Designing a minibinder against RNA 2',3'-cyclic phosphodiesterase

The target is RNA 2',3'-cyclic phosphodiesterase from Streptomycetaceae.

Target sequence: MNDLPEPSTIRVFVALAPPDEAKDELAEALWAATAGYPRLRWNRIEDWHVTLAFLGELPATAVPPLRSALAGLAASHAALHLGLRGGGHFDGRLLWSGIDGDLDGLHRLAADVRDVVGSCGIAFNERPLRPHLTLARARRDDPTSVPEVAAALAGFAGRPWRAERLHLVGSNVGRGPGPIRYRDLEAWRLGAG

Starting binder: MTIKEKLEAIYKHIYDELNENDKKALEEMMKIVDNDDDDDDDLDEEQLEVLFELEEEYKKVIR

A model of the two together, with the target as the first chain:
């Protein structure tokens, strides 16, 4: 078997994912928008996530100790009650749904993820977490579609759901032609006793 | 401004003041976009979010 070598670096972030029921609820609320705005680049529903920490490009050798530390971290945090809420955007380019619910718990989990990452020798920016779930992006020549959908989504209020798993997610950004893909490198139950 | 133009302006004006993770993120984005400055699809949403945060910092520096 002559597979290509594994890359020496891997691009990763740490995230939560809503369960299928919450994703389906938001997808139903978005149905008209996905049909009416086909030129937006809509994220696949299976890729929907709430990022807690973006770590960028790491040596592949850094990943095993990070995975061990995140497993321990996940065991020490209770699952969170969260909800998907409303719509917003960054710079008219990225469409997102907001997060409500136990935001204090979410911020504590994210802070502890940062501490774990730092204990592994990985630096990252210290700007406050801004909880959101990215839905789509617009090309530069389309300044109006994302704001219009965000406004249409403003009244959305999803049912509460439990965030039960912490995910370490990898991506193929910068690894040749083709679409950006995410892969779930590992996931751990929160509060696993 | 295109994504490439934003990245170049950020690098030129505030790079030396960024923390190491932001420097690393900016450099990674510049590698990806350098050869196709009209195609925003080269960056993922996480990188775009960092870019928008860095752009906010850059705007505080320019007049």
């Amino acid at each position: 078997m002559n597979d290509l070598p594994e890359p020496s670096t891997i691009r990763v972030f740490v995230a939560l994912a809503p369960p299928d029921e919450a994703k389906d609820e938001l997808a139903e609320a978005l149905w008209a928008a996905t049909a009416g705005y086909p030129r937006l680049r809509w994220n696949r529903i299976e890729d929907w996530h709430v990022t807690l920490a973006f770590l960028g490009e790491l040596p592949a050798t850094a990943v095993p100790p990070l995975r061990s530390a995140l497993a321990g971290l996940a065991a020490s945090h209770a699952a969170l009650h969260l909800g998907l809420r409303g719509g917003g955007h960054f710079d008219g380019r990225l469409l997102w749904s907001g997060i409500d619910g136990d935001l204090d718990g979410l911020h504590r989990l994210a802070a502890d993820v940062r501490d774990v990452v730092g204990s592994c020798g990985i630096a990252f920016n210290e700007r406050p977490l801004r909880p959101h779930l990215t839905l789509a992006r617009a090309r530069r020549d389309d300044p109006t579609s994302v704001p219009e959908v965000a406004a249409a989504l403003a009244g959305f209020a999803g049912r509460p759901w439990r965030a039960e798993r912490l995910h370490l997610v990898g991506s193929n950004v910068g690894r040749g032609p083709g679409p950006i893909r995410y892969r779930d490198l590992e996931a751990w139950r929160l509060g696993a006793g | 401004m295109t994504i490439k133009e934003k990245l170049e302006a950020i690098y030129k004006h505030i790079y030396d003041e960024l923390n190491e993770n932001d420097k690393k993120a900016l450099e990674e984005m510049m590698k990806i976009v350098d050869n196709d400055d009209d195609d925003d699809d080269d960056l993922d949403e996480e990188q775009l979010e960092v870019l928008f945060e860095l752009e906010e910092e850059y705007k505080k520096v320019i007049r």

All structures and effects described here are model predictions, untested by experiment.

1. The first candidate combines E45D, E46V and F52K in binder helix 3. Glu45 hydrogen-bonds to the target's Asn43, Glu46 to its His49 and Thr51, and Phe52 rests against its Phe90, Asp91, Arg93 and Leu94. Introduced into the binder, these changes give a predicted affinity that is severely compromised. No reliable pose emerges. Losing the aromatic ring or Glu46's hydrogen bonds could be responsible.

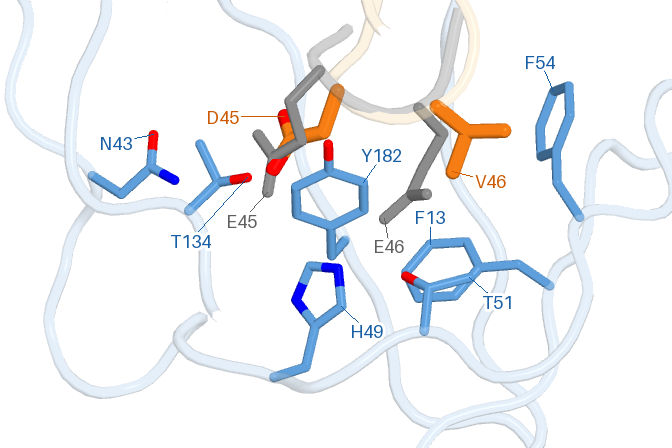
E45D and E46V overlaid on the earlier pose near target Asn43, His49 and Thr51, with old side chains gray, new ones orange and target residues blue. These views use one predicted model apiece and draw its polar contacts as dashes; a bond that most other predictions lack is treated as absent in the text.

2. Next come I3A, D39E, L43Y and E46S. Ile3 grazes target Arg93, Asp39 has no stable partner, Leu43's backbone bonds to target Arg137, and Glu46 meets the target's Phe13, His49, Thr51 and Phe54. Given these changes, the model would expect diminished binding. Tyr43 keeps the backbone bond, but Ser46 reaches only target Arg11 and Phe54, and the binder shifts. The short serine may fill this site poorly.

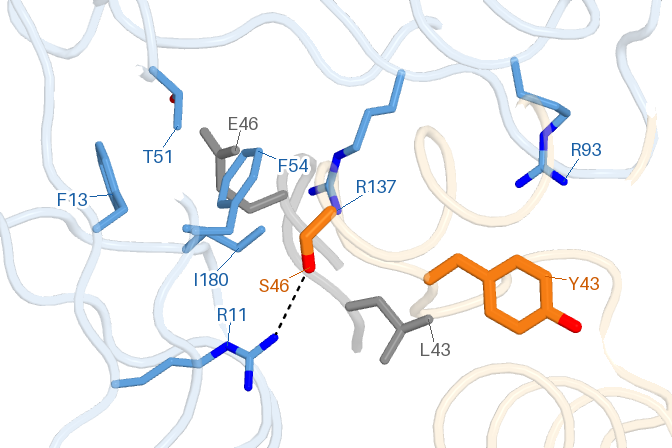
E46S and L43Y near target Arg11, Phe54 and Arg137.

3. This candidate carries D41E, E49I and F52P. Asp41 pairs with the target's Arg41, Arg137 and Arg139, Glu49 hydrogen-bonds to its His132 and Thr134, and Phe52 covers its Phe90 patch. Under this variant, the predicted interaction is disfavoured. Glu41 loses the salt bridges, Ile49 meets target Phe54 and Phe90, and Pro52 retains only target Asp91. Proline also strains helices, so several explanations fit.

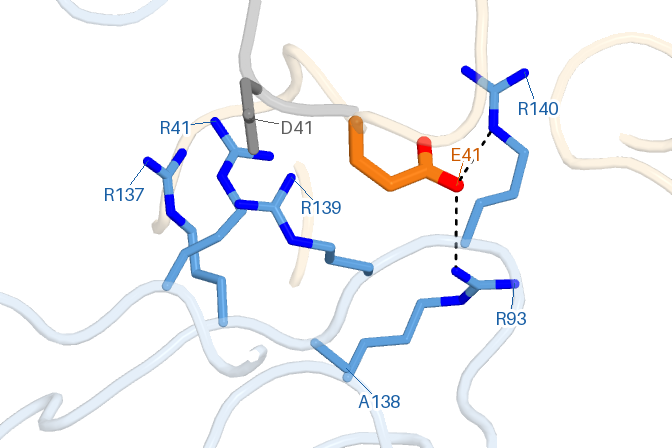
D41E among target Arg41, Arg137, Arg139 and Arg140.

4. E45K reverses a charge early in helix 3, where the glutamate contacts target Asn43 and Thr134. With E45K, the predicted affinity rises, and this becomes the working design. Lys45 hydrogen-bonds to target His49 and lies along Thr134 and Arg137. In the binder's acidic loop, Asp40 gains a salt bridge to target Arg139 and Asp41 one to Arg93. That rearrangement may matter more than the added positive charge.

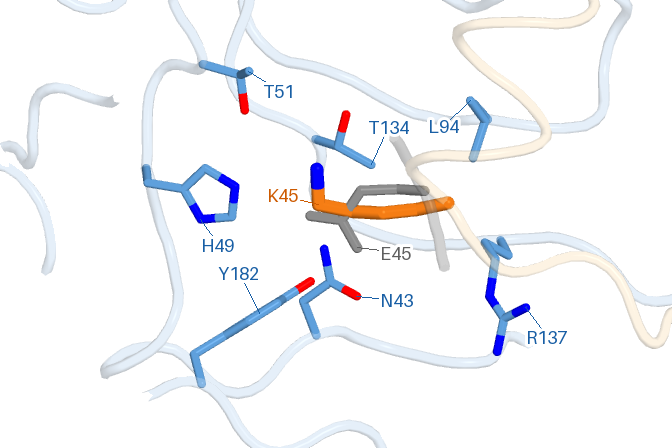
E45K near target Asn43, His49, Thr134 and Arg137.

5. D40W, D41Y, E46Y and E53Q remove four carboxylates. Asp40, Asp41 and Glu53 pair with target Arg139, Arg93 and Arg127 respectively, while Glu46 now hydrogen-bonds to target Tyr182. As far as predicted binding goes, the set is highly detrimental. The model cannot place the binder with confidence, probably because bulky, neutral residues complement this arginine-rich surface poorly.

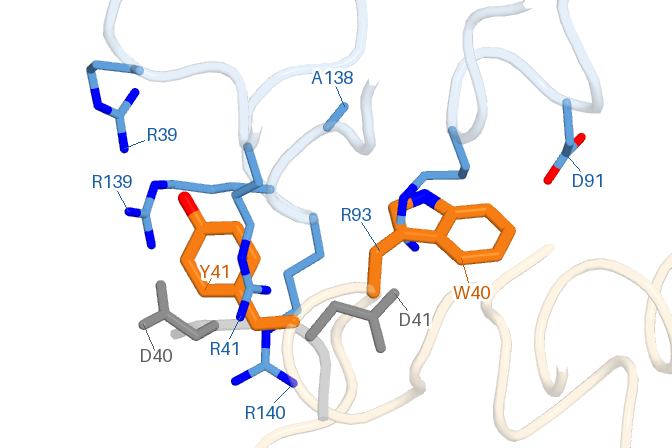
D41Y and D40W overlaid on the earlier pose near target Arg41, Arg93 and Arg139.

6. Q47H replaces a helix 3 glutamine that now only brushes target Arg11. Introduced into the binder, it gives a compromised predicted affinity. His47 reaches target Phe54, but the binder's Asp41 and Phe52 both lose target Arg93. The new ring contact seems not to repay those losses here.

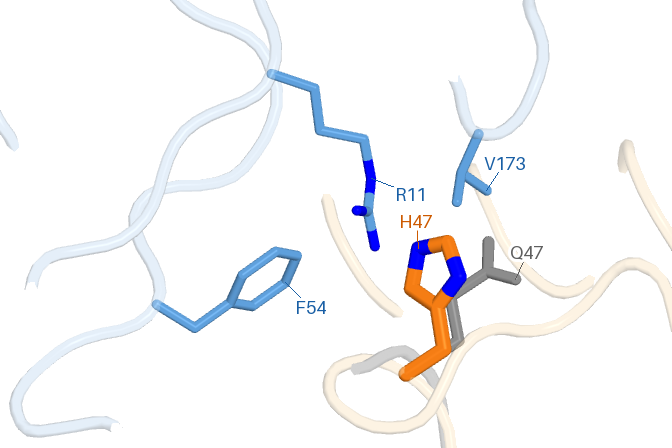
Q47H beside target Arg11, Phe54 and Val173.

7. D22S, D39N, F52S and L54M come together. Asp22 forms a salt bridge with target Arg127, Phe52 covers the target's Phe90 and Leu94, and Asp39 and Leu54 are marginal contacts. Given these changes, the model would expect greatly diminished binding. It finds no dependable pose. Stripping the ring from position 52 is a plausible cause, as is the lost negative charge.

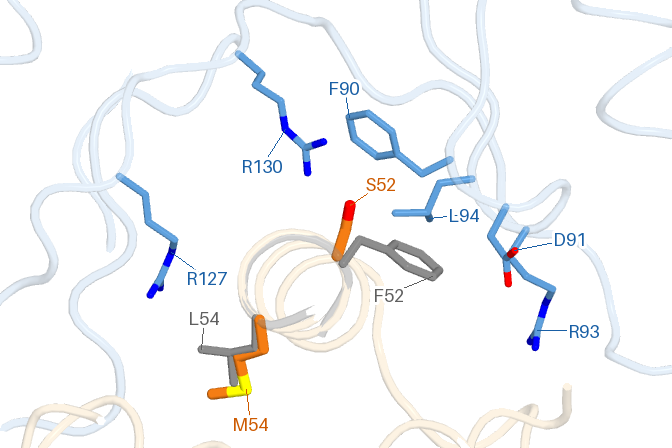
F52S and L54M overlaid on the earlier pose near target Phe90, Leu94 and Arg127.

8. E46D shortens the glutamate that lies against target Phe54 and hydrogen-bonds to Tyr182. Under this variant, the predicted interaction is strongly disfavoured. Asp46 keeps only the Phe54 contact. The charge is unchanged, so this pose apparently depends on glutamate's reach to the tyrosine.

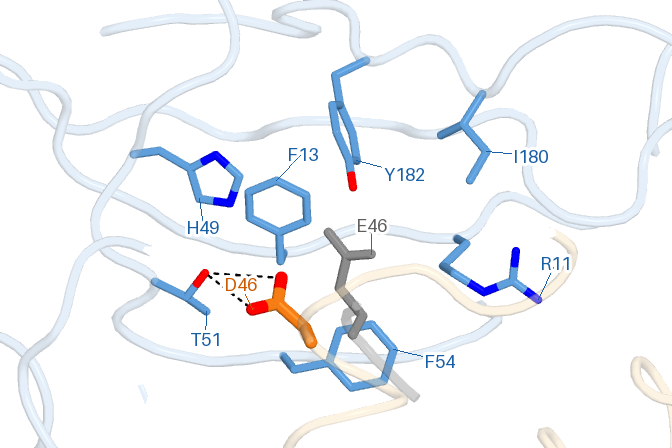
E46D near target Thr51, Phe54 and Tyr182.

9. A25M enlarges a helix 2 residue that has no lasting target contact. With A25M, the predicted affinity rises, and the change joins E45K in the working design. Met25 extends to target Phe54, while the binder's Asp40 and Asp41 pick up contacts with target Arg140. The flexible, nonpolar side chain probably buries aromatic surface that alanine cannot reach.

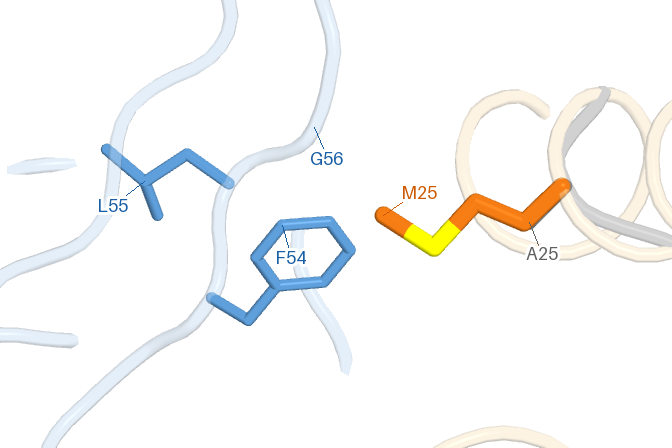
A25M beside target Phe54, Leu55 and Gly56.

10. This candidate combines K24R, D42G, K45D and Q47H. Lys24 and Gln47 graze target Glu57 and Arg11 respectively, Asp42 has no regular partner, and Lys45 bonds to target His49. As far as predicted binding goes, the combination is beneficial, and all four changes are kept. In a shifted pose, Arg24 bonds to the backbone of target Leu55 and Ala123, and Gly42's backbone to target Arg11. Asp45 pairs with target Arg137, and His47 lies against target Arg11 and Phe54. Glycine may let the loop settle differently, which could explain why a histidine that is unfavourable alone is accommodated.

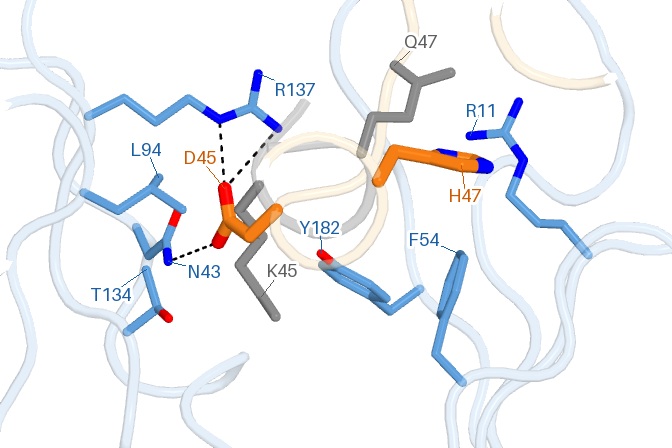
K45D and Q47H near target Arg11, Asn43, Phe54 and Arg137.

11. Next are N21D, H47Q, E53S and L54R. Asn21 sits against target Ala123 and Phe124, His47 against target Arg11 and Phe54, and Glu53 pairs with target Arg127 and Arg130, with Leu54 at the edge of Arg127. Introduced into the binder, the set gives a badly compromised predicted affinity. Asp21 and Gln47 keep similar neighbours, but Ser53 loses the salt bridges and Arg54 brings positive charge up to target Arg127. Trading attraction for repulsion is the likeliest cause.

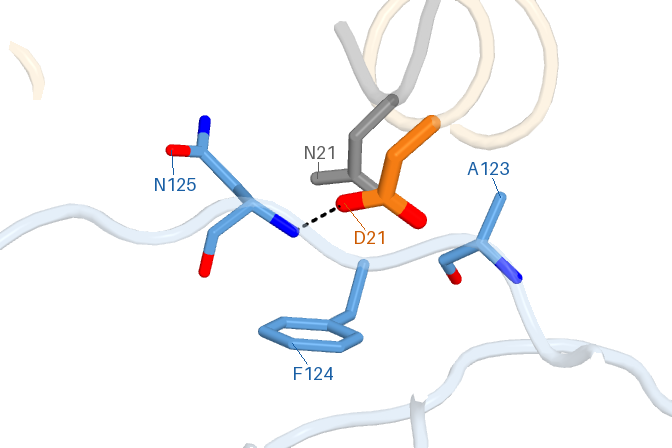
N21D beside target Ala123, Phe124 and Asn125.

12. T2S removes a methyl group near the binder's N-terminus, where Thr2 skims target Arg140. Given T2S, the model would expect essentially unaltered binding, and the working design keeps threonine. Ser2 makes the same faint contact, suggesting the methyl contributes little.

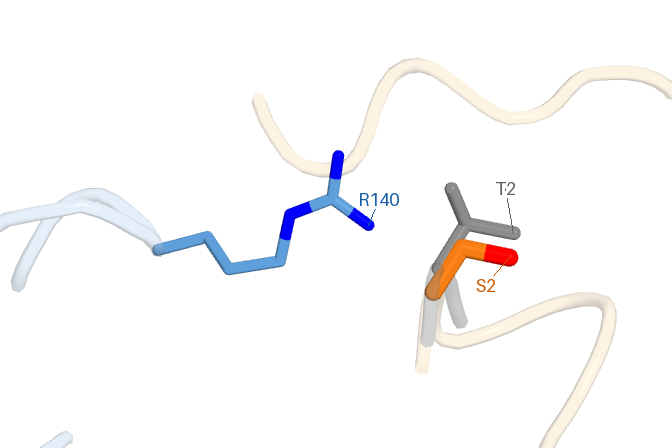
T2S beside target Arg140.

13. K6R, N21S and E49I span all three helices. Lys6 sits near the like charge of target Arg93, Asn21 bonds to the backbone of target Phe124, and Glu49 touches target Phe90 and bonds to His132. Under this variant, the predicted interaction is favoured, and all three changes are carried forward. Arg6 forms a salt bridge with target Asp91, though it remains near Arg93. Ser21 bonds to the backbone of target Phe124 and Glu126, and Ile49 nestles against target Phe90 and Leu94. Each is a plausible gain, and isoleucine's earlier poor showing may reflect the changes accompanying it.

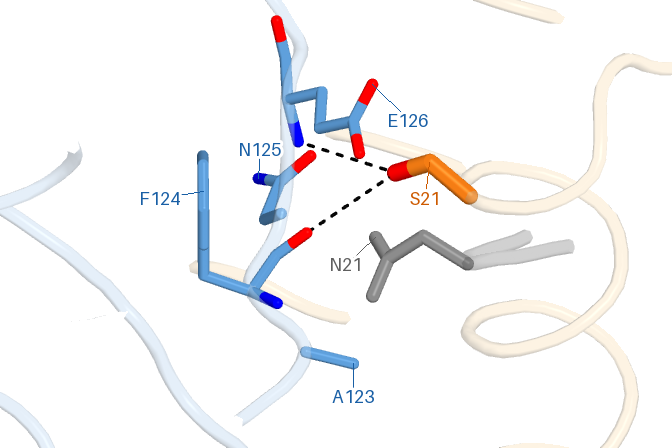
N21S alongside target Ala123, Phe124, Asn125 and Glu126.

14. N19S alters a loop residue before helix 2 that makes no persistent target contact. With N19S, the predicted affinity stays about where it was, and the change is not kept. Ser19 is likewise unengaged, presumably lying outside the interface.

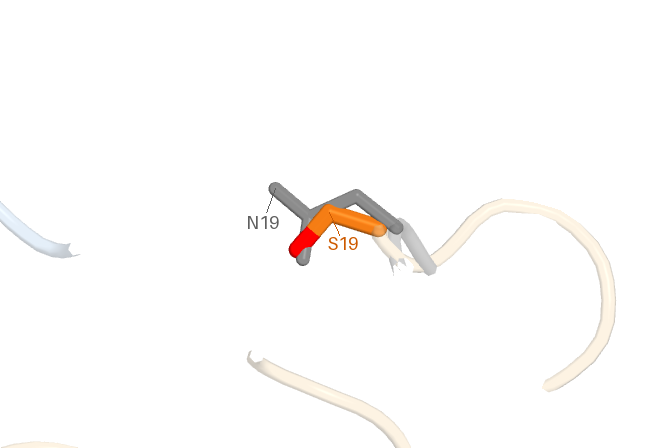
N19S, with no target residue close enough to show.

15. This candidate carries I3L, R24K, D45E and F52Y. Ile3 touches target Arg93, Arg24 touches target Ala123, Asp45 pairs with target Arg137, and Phe52 covers the target's Phe90, Asp91, Arg93 and Leu94. As far as predicted binding goes, the set is very detrimental. The pose moves: Glu45 gains hydrogen bonds but loses the salt bridge, Tyr52 loses target Arg93 and Leu94, and the binder's Ser21 gives up its bonds to the target backbone. These conservative changes seem collectively to disturb a close fit.

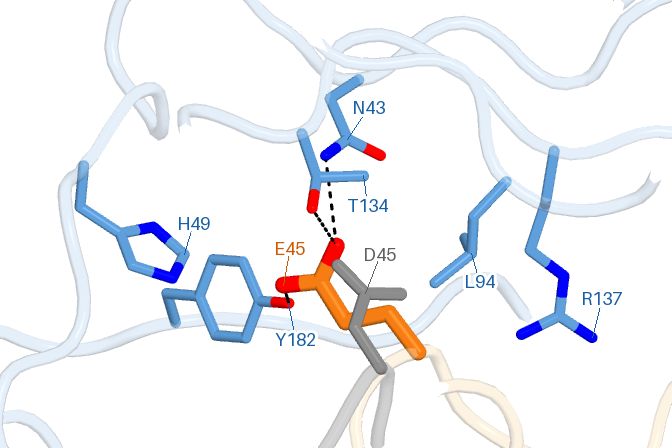
D45E near target Asn43, Thr134, Arg137 and Tyr182.

16. E20D shortens an acid in helix 2 that has no consistent target partner. Introduced into the binder, it gives a roughly conserved predicted affinity and is not adopted. Asp20 finds no partner either, so length probably matters little here.

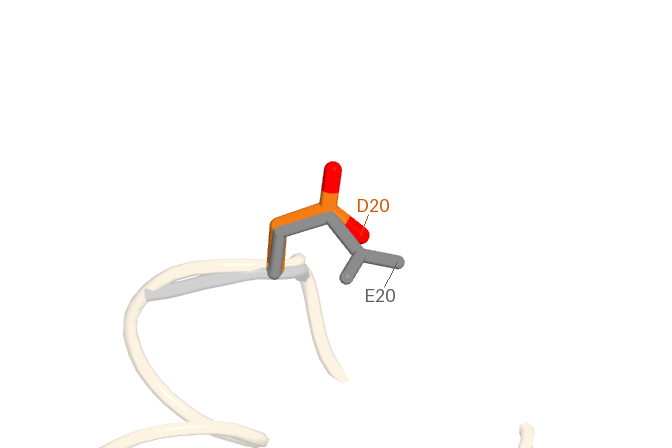
E20D, with no target residue within drawing range.

17. E46D returns, with Glu46 now resting against target Thr51 and Phe54. Given E46D, the model would expect nearly unaltered binding, and the working design keeps glutamate. Asp46 again touches only Phe54. Unlike in candidate 8, there is no bond to target Tyr182 to lose, which may explain the tolerance.

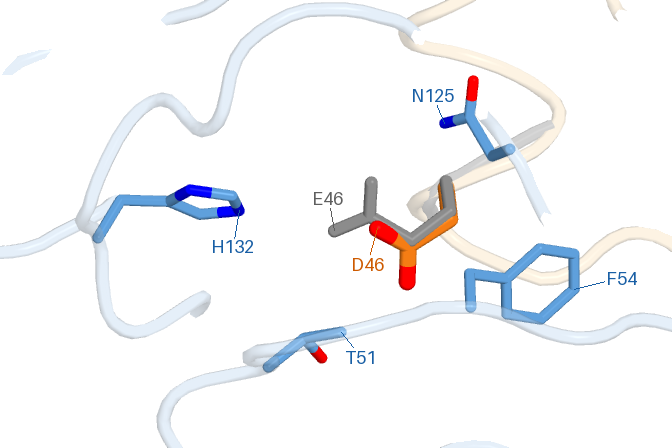
E46D near target Thr51, Phe54, Asn125 and His132.

18. R63Q neutralises the side chain of the binder's C-terminal residue, which does not stably meet the target. Under this variant, the predicted interaction is largely unaffected, and arginine stays. Gln63 also remains free, so this charge is probably too remote to matter.

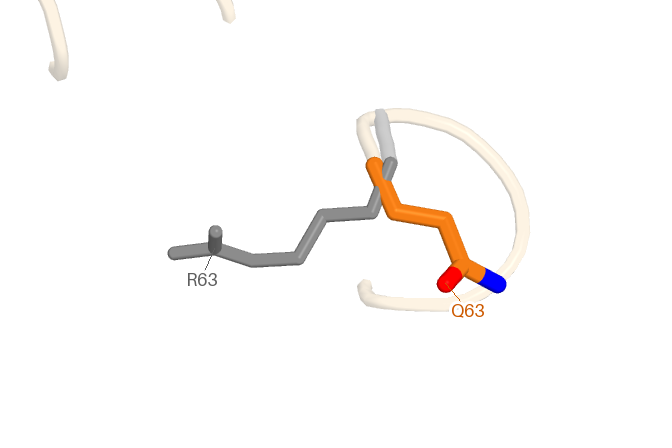
R63Q, with no target residue nearby to show.

The best design overall is candidate 13, which is predicted to bind far better than the start, with a confidently modelled interface. It carries K6R, N21S, K24R, A25M, D42G, E45D, Q47H and E49I.

Final binder: MTIKERLEAIYKHIYDELNESDKRMLEEMMKIVDNDDDDDDGLDDEHLIVLFELEEEYKKVIR

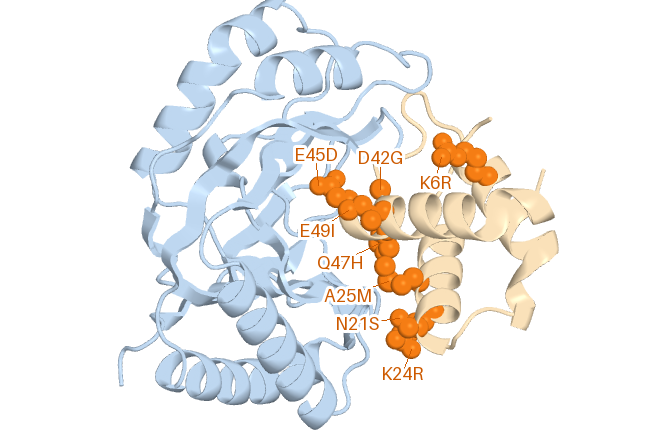
The final complex, with the target pale blue, the binder pale orange and side chains that differ from the start as orange spheres.

The predictions favour a binder that meets this target's arginines with acids. The binder's aspartates at 38–41, 44 and 45 engage target Arg11, Arg41, Arg93, Arg137 and Arg139, while its Asp22, Glu53 and Glu57 converge on target Arg127. Positive charge has a place at binder position 6, opposite target Asp91.

They also favour nonpolar cover for two patches: binder Leu48, Ile49 and Phe52 over target Phe90 and Leu94, and binder Met25, with His47 nearby, on target Phe54. A small hydrogen-bonding residue at binder position 21 suits the target backbone around Phe124, and glycine at 42 accompanies the final loop arrangement. Of the retained changes, only A25M shows a predicted gain on its own.

The predictions argue against replacing the binder's Phe52, swapping its loop acids for aromatics, or putting positive charge beside target Arg127, although each was tried only alongside other changes. Binder positions 45, 46 and 47 depend on their context, and Glu46 should keep its length wherever it bonds to target Tyr182. The modest changes tried at binder positions 2, 19, 20 and 63 make little predicted difference.